Scientist: The target is the phage tail tube protein GTA-gp10: MVNRHRGEICAMLDGREWTLCLTLGALAELEASFGAEDLAVLLRRFSASPLSAGDIIKIVAAGLRGGGNEIAASEVAQMRTEGGVTGFARIVSELLSATFGESKSQLPAVNN

The starting antibody Fv, with its heavy chain (HC) and light chain (LC) each numbered sequentially, is: VH: EVTLKESGPALVKPTQTLTLTCTFSGFSLSTSDVEIGWIRQPPGKALEWLANIYDEELKMYNPSLKNRLTISKDTSKNQVVLTMTNMDPVDTATYYCARLELWYFDVWGQGTMVTVSS VL: DIQMTQSPSSLSASVGDRVTITCLASEDIDDYLAWYQQKPGKAPKLLIYAASSLQSGVPSRFSGSGSGTDYTLTISSLQPEDFATYYCQQSGRYPWTFGGGTKVEIK

This is the structural model for those sequences.
């Protein structure tokens, strides 16, 4: 059971249900990974530019680790979701919405 | 417009190490922004995926090649390098690099033929 | 590993014919499927991604359909430049794998 008030979401990955959460630790990982000075810069990066496969994998991996899963980005790269590319974009959008609220819930652009 | 070109030896002896280079060009290219895969095709046969590099910390390899593969980016040269150890005649193929657009290869190099024989 | 079985392995057709090529995955790949065209001596060219999305610059006579394990590439009206070998490829699980190819010959 996920708690959206705590920034948790549920996603179907590899036919199983997983809890994801961008905890403060997960956000710090992403800030470092994306070279963002602060959270506002990070959010603008996710909103203003198309996300690459590498970007999506890193965001989902950070969310999975924040949700209590011990998992490497290379394991996440092997995962699938319903709807393929659009499914991953939806998961990232939900995760960002749950973390930053309704005003920041724009779907991230998919590079293509 | 992004273009890719493979380079490397046309002939390799069994047991030697193959090093292939994928050089990319086009406006607004940065090595850190380009995600690359390698695919090979033996003469008259189907394509076989070898490896993907998303960045230096995120790489995926075909497990059937038992750690024979190493992939890396050379940011100073706009290149991705694939190394394959212990070459065997069954590795004779055309080797392609391709740009990875999300989960699909949308721009391919012309390919380079590598023959492995004594 | 996910096996991709293409059929037929070859076919002959006339200009203007409707051609269908099928690709069967050994397990559900959730539309993580691409179709490539390869002409002799040339690199593959992406036609369809995400099972049914047409790549930019590809003629609209090409279309992809299917879901789960069964996928189809359709050429609605075959043209002389469509003589080639066609490959499907799954990217839903590593290792990524290709079908064996379908050679299309123009009568």
């Amino acid at each position: 059971m996920v708690n959206r008030h705590r920034g948790e979401i549920c996603a179907m990955l590899d036919g199983r249900e997983w809890t994801l959460c961008l905890t403060l630790g997960a956000l710090a990982e992403l800030e470092a990974s994306f070279g963002a000075e602060d959270l506002a810069v990070l959010l603008r990066r996710f909103s203003a530019s198309p996300l690459s496969a590498g970007d999506i994998i890193k965001i989902v991996a950070a969310g999975l680790r924040g949700g209590g899963n011990e998992i490497a980005a290379s394991e996440v790269a092997q995962m699938r979701t319903e709807g393929g590319v659009t499914g991953f974009a939806r998961i990232v959008s939900e995760l960002l919405s749950a973390t930053f609220g309704e005003s920041k819930s724009q779907l991230p652009a998919v590079n293509n | 417009e992004v273009t890719l070109k493979e380079s490397g030896p046309a002939l390799v002896k069994p047991t030697q190490t193959l090093t292939l280079t994928c050089t990319f060009s086009g406006f607004s290219l940065s090595t850190s922004d380009v995600e690359i895969g390698w695919i090979r095709q033996p003469p008259g046969k189907a394509l076989e995926w070898l490896a993907n590099i998303y960045d230096e910390e995120l790489k995926m390899y075909n497990p059937s090649l038992k750690n024979r593969l190493t992939i890396s980016k050379d940011t100073s040269k706009n290149q991705v390098v694939l190394t394959m150890t212990n070459m065997d005649p069954v590795d004779t193929a055309t080797y392609y690099c391709a740009r990875l657009e999300l989960w699909y290869f949308d721009v391919w190099g012309q390919g380079t033929m590598v023959t492995v024989s004594s | 590993d996910i096996q991709m079985t293409q059929s037929p392995s070859s076919l002959s057709a006339s200009v203007g014919d409707r051609v269908t090529i099928t690709c069967l995955a050994s397990e559900d790949i959730d539309d993580y499927l691409a179709w490539y065209q390869q002409k002799p001596g040339k690199a593959p060219k992406l036609l369809i991604y995400a099972a049914s999305s047409l790549q930019s610059g590809v003629p609209s006579r090409f279309s992809g359909s299917g879901s789960g394990t069964d996928y189809t590439l359709t050429i609605s009206s075959l043209q002389p430049e469509d003589f080639a070998t066609y490959y499907c490829q799954q990217s839903g699980r590593y290792p990524w794998t290709f079908g064996g190819g379908t050679k299309v010959e123009i009568k």

Colleague: Every structure and outcome here reflects a computational model's view of the interface, not a measurement.

Scientist: What happens with HC M60N/L102F?

Colleague: It is predicted to impair binding, so the start remains the running best. There, HC M60 rests against target S74, A77 and Q78, and HC L102 against target S52, A53, V85, V110 and N111. The mutant cannot be placed reliably, so neither the added polarity nor the added bulk can be singled out.

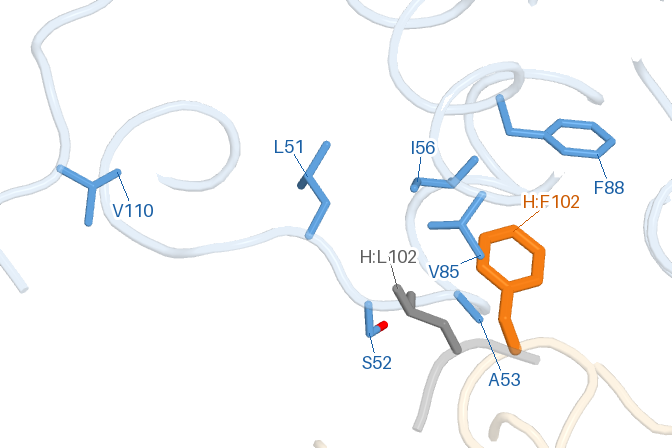
HC L102F near target S52, A53, V85 and V110, with the old side chain gray, the new one orange and target residues blue. These views use one predicted model apiece and draw its polar contacts as dashes; the discussion ignores those that don't recur across predictions.

Scientist: What about HC Y54L/L102T?

Colleague: Predicted affinity is much lower. HC Y54, in CDR-H2, lays its ring against target A53, G54 and I57. Losing that flat surface while making HC 102, in CDR-H3, smaller and more polar may weaken the packing, but the mutant's pose is too uncertain to tell.

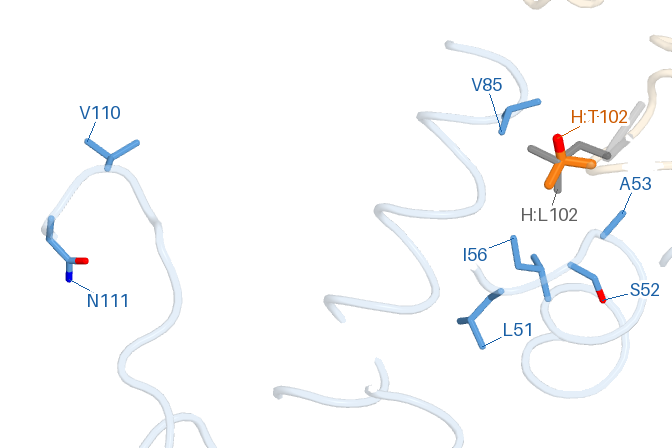
HC L102T beside target S52, A53, V85, V110 and N111.

Scientist: And HC Y54F alone?

Colleague: That is predicted to improve binding, and it becomes the running best. Phenylalanine covers target A53, G54 and I57 just as tyrosine does. Only the hydroxyl goes, which suggests that this nonpolar stretch of helix suits the ring but offers the hydroxyl little in return for leaving water.

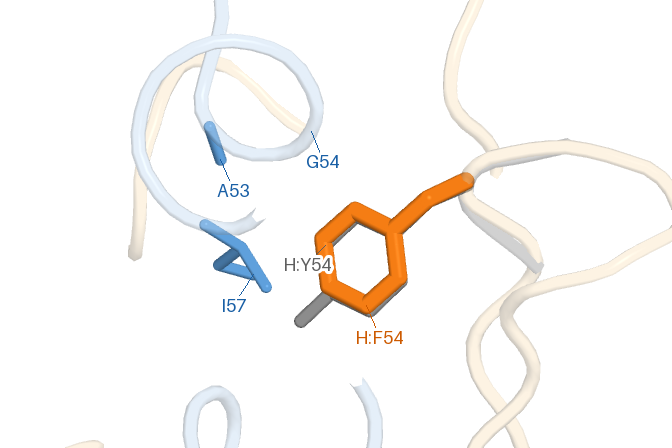
HC Y54F with target A53, G54 and I57.

Scientist: How does HC E35D fare?

Colleague: Predicted binding is far weaker. HC E35, in CDR-H1, hydrogen-bonds to target S52 and the backbone of target G54. Aspartate only grazes that segment, and HC W103 also loses target I56. The charge is unchanged, so the likely problem is reach: aspartate is one methylene shorter.

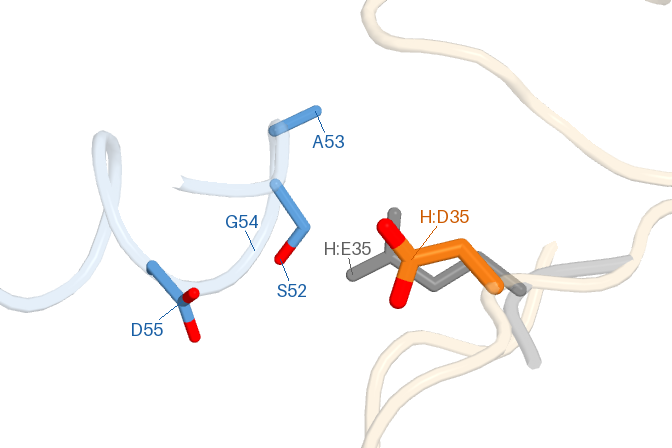
HC E35D next to target S52, A53, G54 and D55.

Scientist: What does HC D55T/L102Y do?

Colleague: It is expected to be a much weaker binder. HC D55 forms a salt bridge with target K58, which neutral threonine hardly reaches. HC Y102 hydrogen-bonds to the backbone of target L51 and adds packing against target I56 and V110, while HC W103 shifts from target I56 to A53 and I57. The lost bridge or that shift may outweigh the gains.

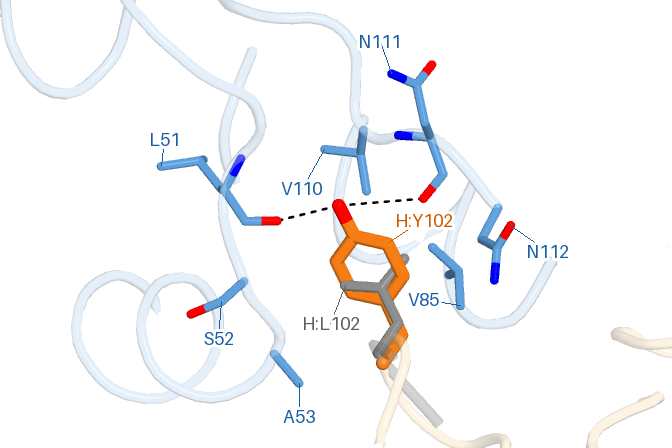
HC L102Y among target L51, S52, A53, V85 and V110.

Scientist: How about HC L58T with LC I29Y?

Colleague: By the model, it is far less likely to bind. HC L58 sits against target I57, A73 and S74, whereas LC I29 only brushes target R80. No dependable pose emerges. Threonine may cover the hydrophobic patch poorly, or tyrosine may crowd CDR-L1.

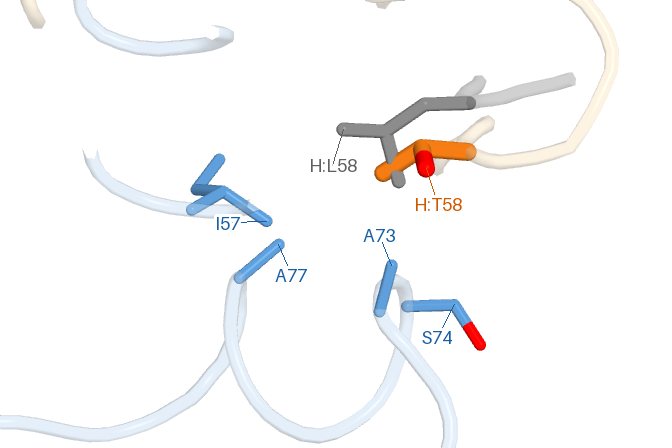
HC L58T with target I57, A73, S74 and A77.

Scientist: And HC E101V with LC Y32M?

Colleague: Predicted affinity is much higher, and both mutations join HC Y54F in the running best. HC 101 has no persistent target contact just before or after the change. LC Y32 lies against target R80 and G84, and methionine keeps only G84. Elsewhere, HC W103 takes over target A53 from HC L102, and LC Y49 gains target N112. These contacts don't explain so large a gain. Removing an unpaired charge near the interface may help, but neither mutation is tested alone.

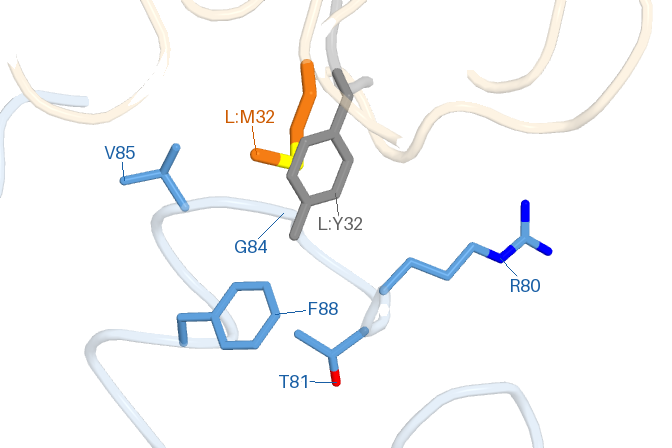
LC Y32M near target R80, G84 and V85.

Scientist: What comes of HC E35N/Y104L?

Colleague: It is predicted to impair binding severely, with no trustworthy pose. Asparagine is shorter than glutamate and neutral, so it may miss the hydrogen bonds to target S52 and G54. Leucine also removes the HC Y104 ring that leans on target V85, and either loss could matter.

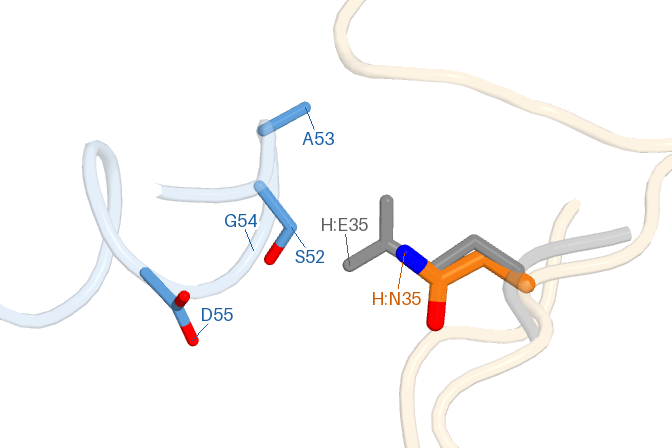
HC E35N, laid onto the earlier design's pose, by target S52, A53, G54 and D55.

Scientist: What about HC F54N/L102Y?

Colleague: Predicted binding is much weaker. In the running best, HC F54 covers target A53, G54 and I57, and HC L102 meets target S52, V110 and N111. The new contacts are uncertain, but a small amide seems a poor substitute for the ring, and tyrosine may be too bulky at HC 102.

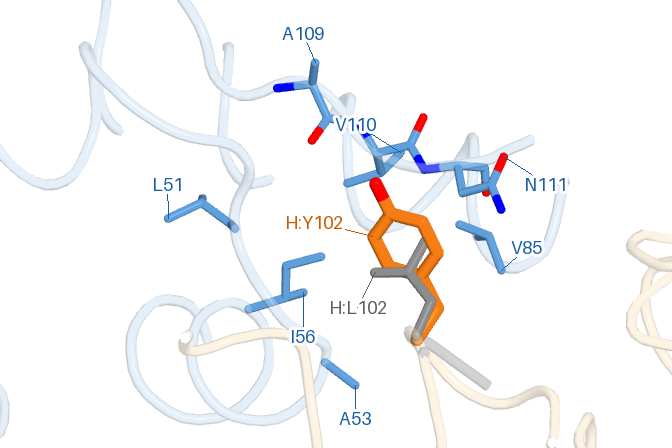
HC L102Y, laid onto the earlier design's pose, near target L51, V85, V110 and N111.

Scientist: What is the effect of LC G92A?

Colleague: Predicted affinity is about the same, so it isn't carried forward. This CDR-L3 glycine skims target M79 and R80, and alanine skims only R80. The salt bridge from LC R93 to target D14 disappears, which suggests that it contributes little.

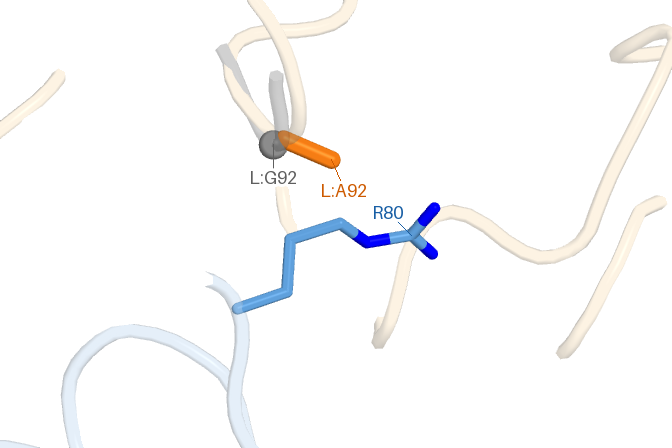
LC G92A beside target R80.

Scientist: And HC D33S?

Colleague: Predicted binding is essentially unchanged, and the running best stays. Neither aspartate nor serine holds a steady target contact at this CDR-H1 position, which fits the neutral result.

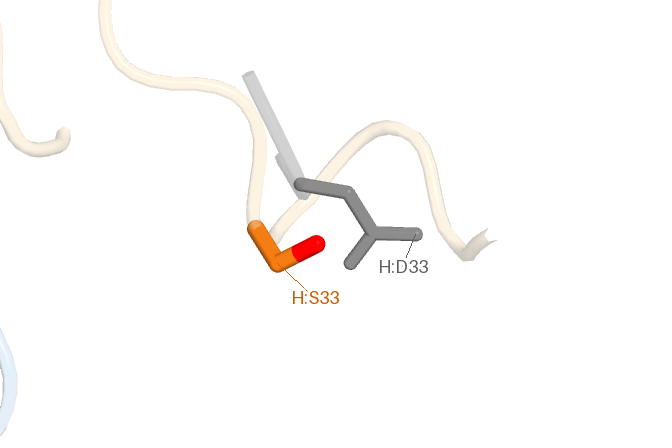
HC D33S, with no target residue close enough to be drawn.

Scientist: How does HC D55W/L102H turn out?

Colleague: It is far less likely to bind, by the model. Tryptophan lies against target G54, K58 and A73 but cannot replace the salt bridge to K58. Histidine hydrogen-bonds to the backbones of target L51 and V110. Meanwhile, HC F54 loses target G54, HC M60 loses target S74, and LC R93 loses target D14. The new contacts apparently fail to repay the lost charge pairing and disturbed packing.

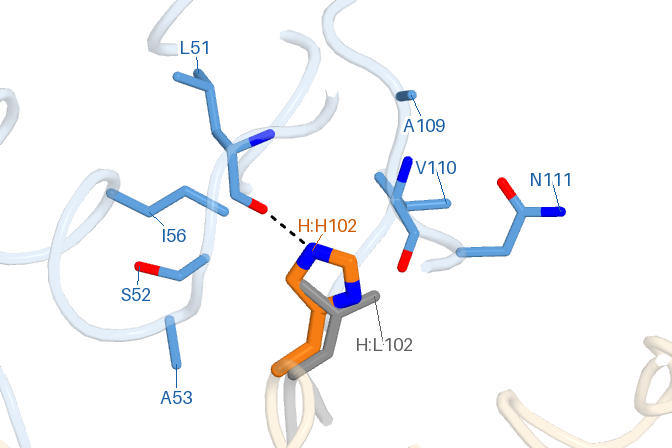
HC L102H among target L51, S52, V110 and N111.

Scientist: What about HC F54N with LC Y49T?

Colleague: Predicted affinity is far lower, and the model cannot settle on a pose. Both mutations swap a ring for a small polar group, at HC 54 facing target A53, G54 and I57, and at framework position LC 49 facing target N112. HC F54N recurs with a different partner, which casts suspicion on it without isolating it.

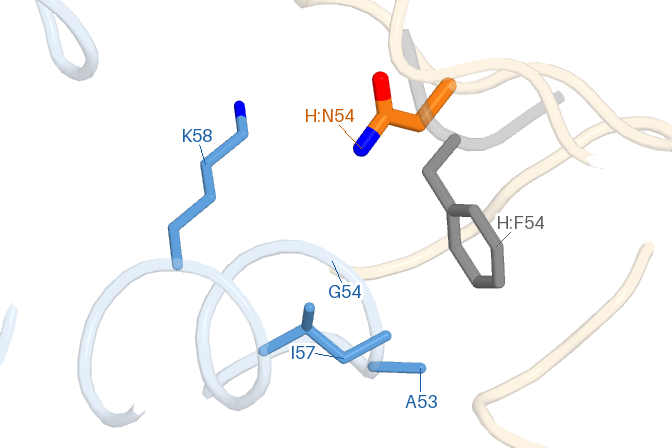
HC F54N, laid onto the earlier design's pose, with target A53, G54, I57 and K58.

Scientist: And HC E35K with LC Y49W?

Colleague: This is expected to be a far weaker binder. Lysine reverses the charge and cannot accept hydrogen bonds from target S52 and G54 as glutamate can, while tryptophan enlarges the ring beside target N112. Without a reliable pose, the explanation rests on chemistry alone.

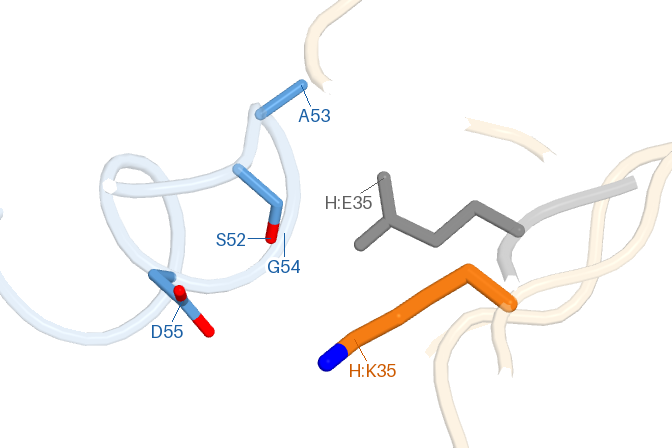
HC E35K near target S52, A53, G54 and D55.

Scientist: What happens with HC L58K and LC D30Q?

Colleague: The pair is predicted to impair binding greatly. Lysine puts a charge where leucine meets target I57, A73 and S74, and glutamine removes the charge that pairs LC D30 with target R80. Both are plausible costs, though the mutant's placement is unresolved.

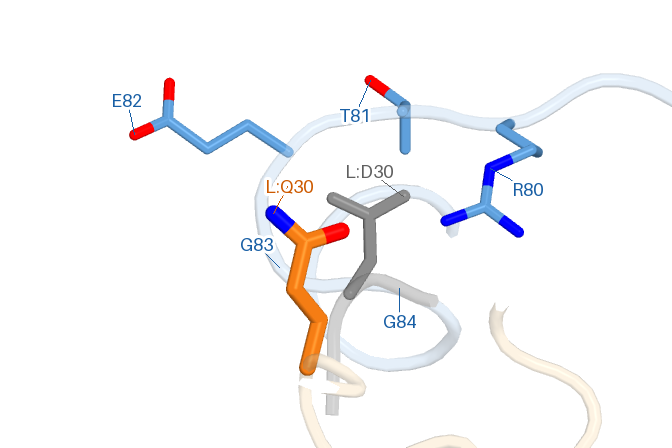
LC D30Q by the target loop from R80 to G84.

Scientist: How about HC F54I with LC R93P?

Colleague: Predicted binding is much weaker. Isoleucine keeps target G54 but loses target A53 and I57, so hydrophobicity without the ring's shape may not suffice. Proline still touches target R80 and removes the arginine's like charge beside it, but gives up the bridge to target D14 and may constrain CDR-L3. LC Y94 also loses target A77, and HC M60 loses target S74.

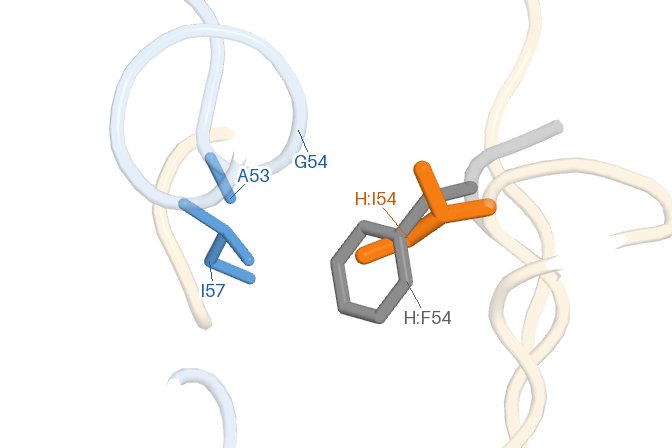
HC F54I with target A53, G54 and I57.

Scientist: What does HC D33S/L100V do?

Colleague: Predicted binding is stronger, making this the running best. Neither position has a steady contact beforehand. Now HC S33 touches target F34 and hydrogen-bonds to target R45 and D55, while HC V100 and HC E35 both press against target S52. HC F54 trades target A53 and I57 for target F34 and D55, and HC L58 loses target S74. Since HC D33S alone is neutral, the smaller valine may permit a shift that brings serine within reach.

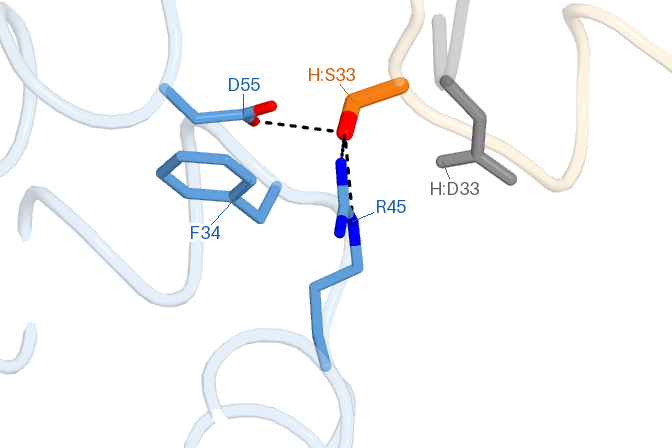
HC D33S, with the old binder laid onto the new pose, near target F34, R45 and D55.

Scientist: And HC E35L with LC D28E?

Colleague: Predicted affinity is much lower. Leucine loses the hydrogen bonds to target S52 and G54. HC S33 gains a backbone hydrogen bond with target S52 but leaves target F34, and HC F54 leaves target F34 and D55. LC E28 keeps the backbone hydrogen bond to target R80 and adds packing there, so HC E35L is the likelier cause, though it isn't isolated.

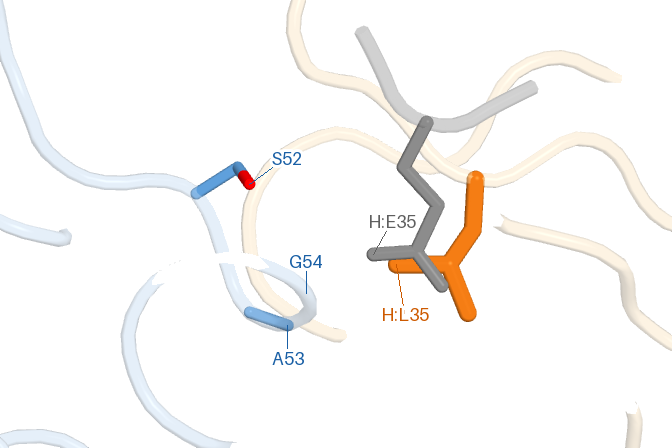
HC E35L beside target S52, A53 and G54.

Scientist: Which design is best overall?

Colleague: The one carrying HC D33S/Y54F/L100V/E101V and LC Y32M. Its modelled interface is confident, and its predicted binding is far stronger than the start's: VH: EVTLKESGPALVKPTQTLTLTCTFSGFSLSTSSVEIGWIRQPPGKALEWLANIFDEELKMYNPSLKNRLTISKDTSKNQVVLTMTNMDPVDTATYYCARVVLWYFDVWGQGTMVTVSS VL: DIQMTQSPSSLSASVGDRVTITCLASEDIDDMLAWYQQKPGKAPKLLIYAASSLQSGVPSRFSGSGSGTDYTLTISSLQPEDFATYYCQQSGRYPWTFGGGTKVEIK

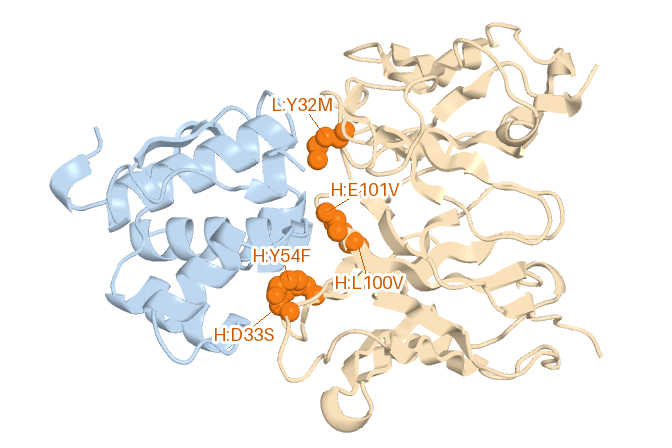
The whole final complex, with the target pale blue, the binder pale orange and side chains that differ from the start as orange spheres.

Scientist: So what does this target want from a binder?

Colleague: Around target S52 to K58, the predictions favor glutamate at HC 35 for its hydrogen-bonding reach and phenylalanine at HC 54 for its flat nonpolar face. Single mutations support both. Paired mutations point less directly to aspartate at HC 55 against target K58, leucine at HC 58 and HC 102, and methionine at HC 60. In the final model, HC W103 covers target A53, I56, V85 and F88, HC E57 also pairs with target K58, and LC E27 and LC D30 pair with target R80.

The predictions also favor HC V101 together with LC M32, and HC S33 together with HC V100. They argue against shortening, neutralizing or reversing HC E35, removing the ring at HC 54, and, more tentatively, giving up the acids facing target K58 and R80 or replacing the interface leucines with polar or bulkier residues. Extra contacts alone do not ensure stronger predicted binding.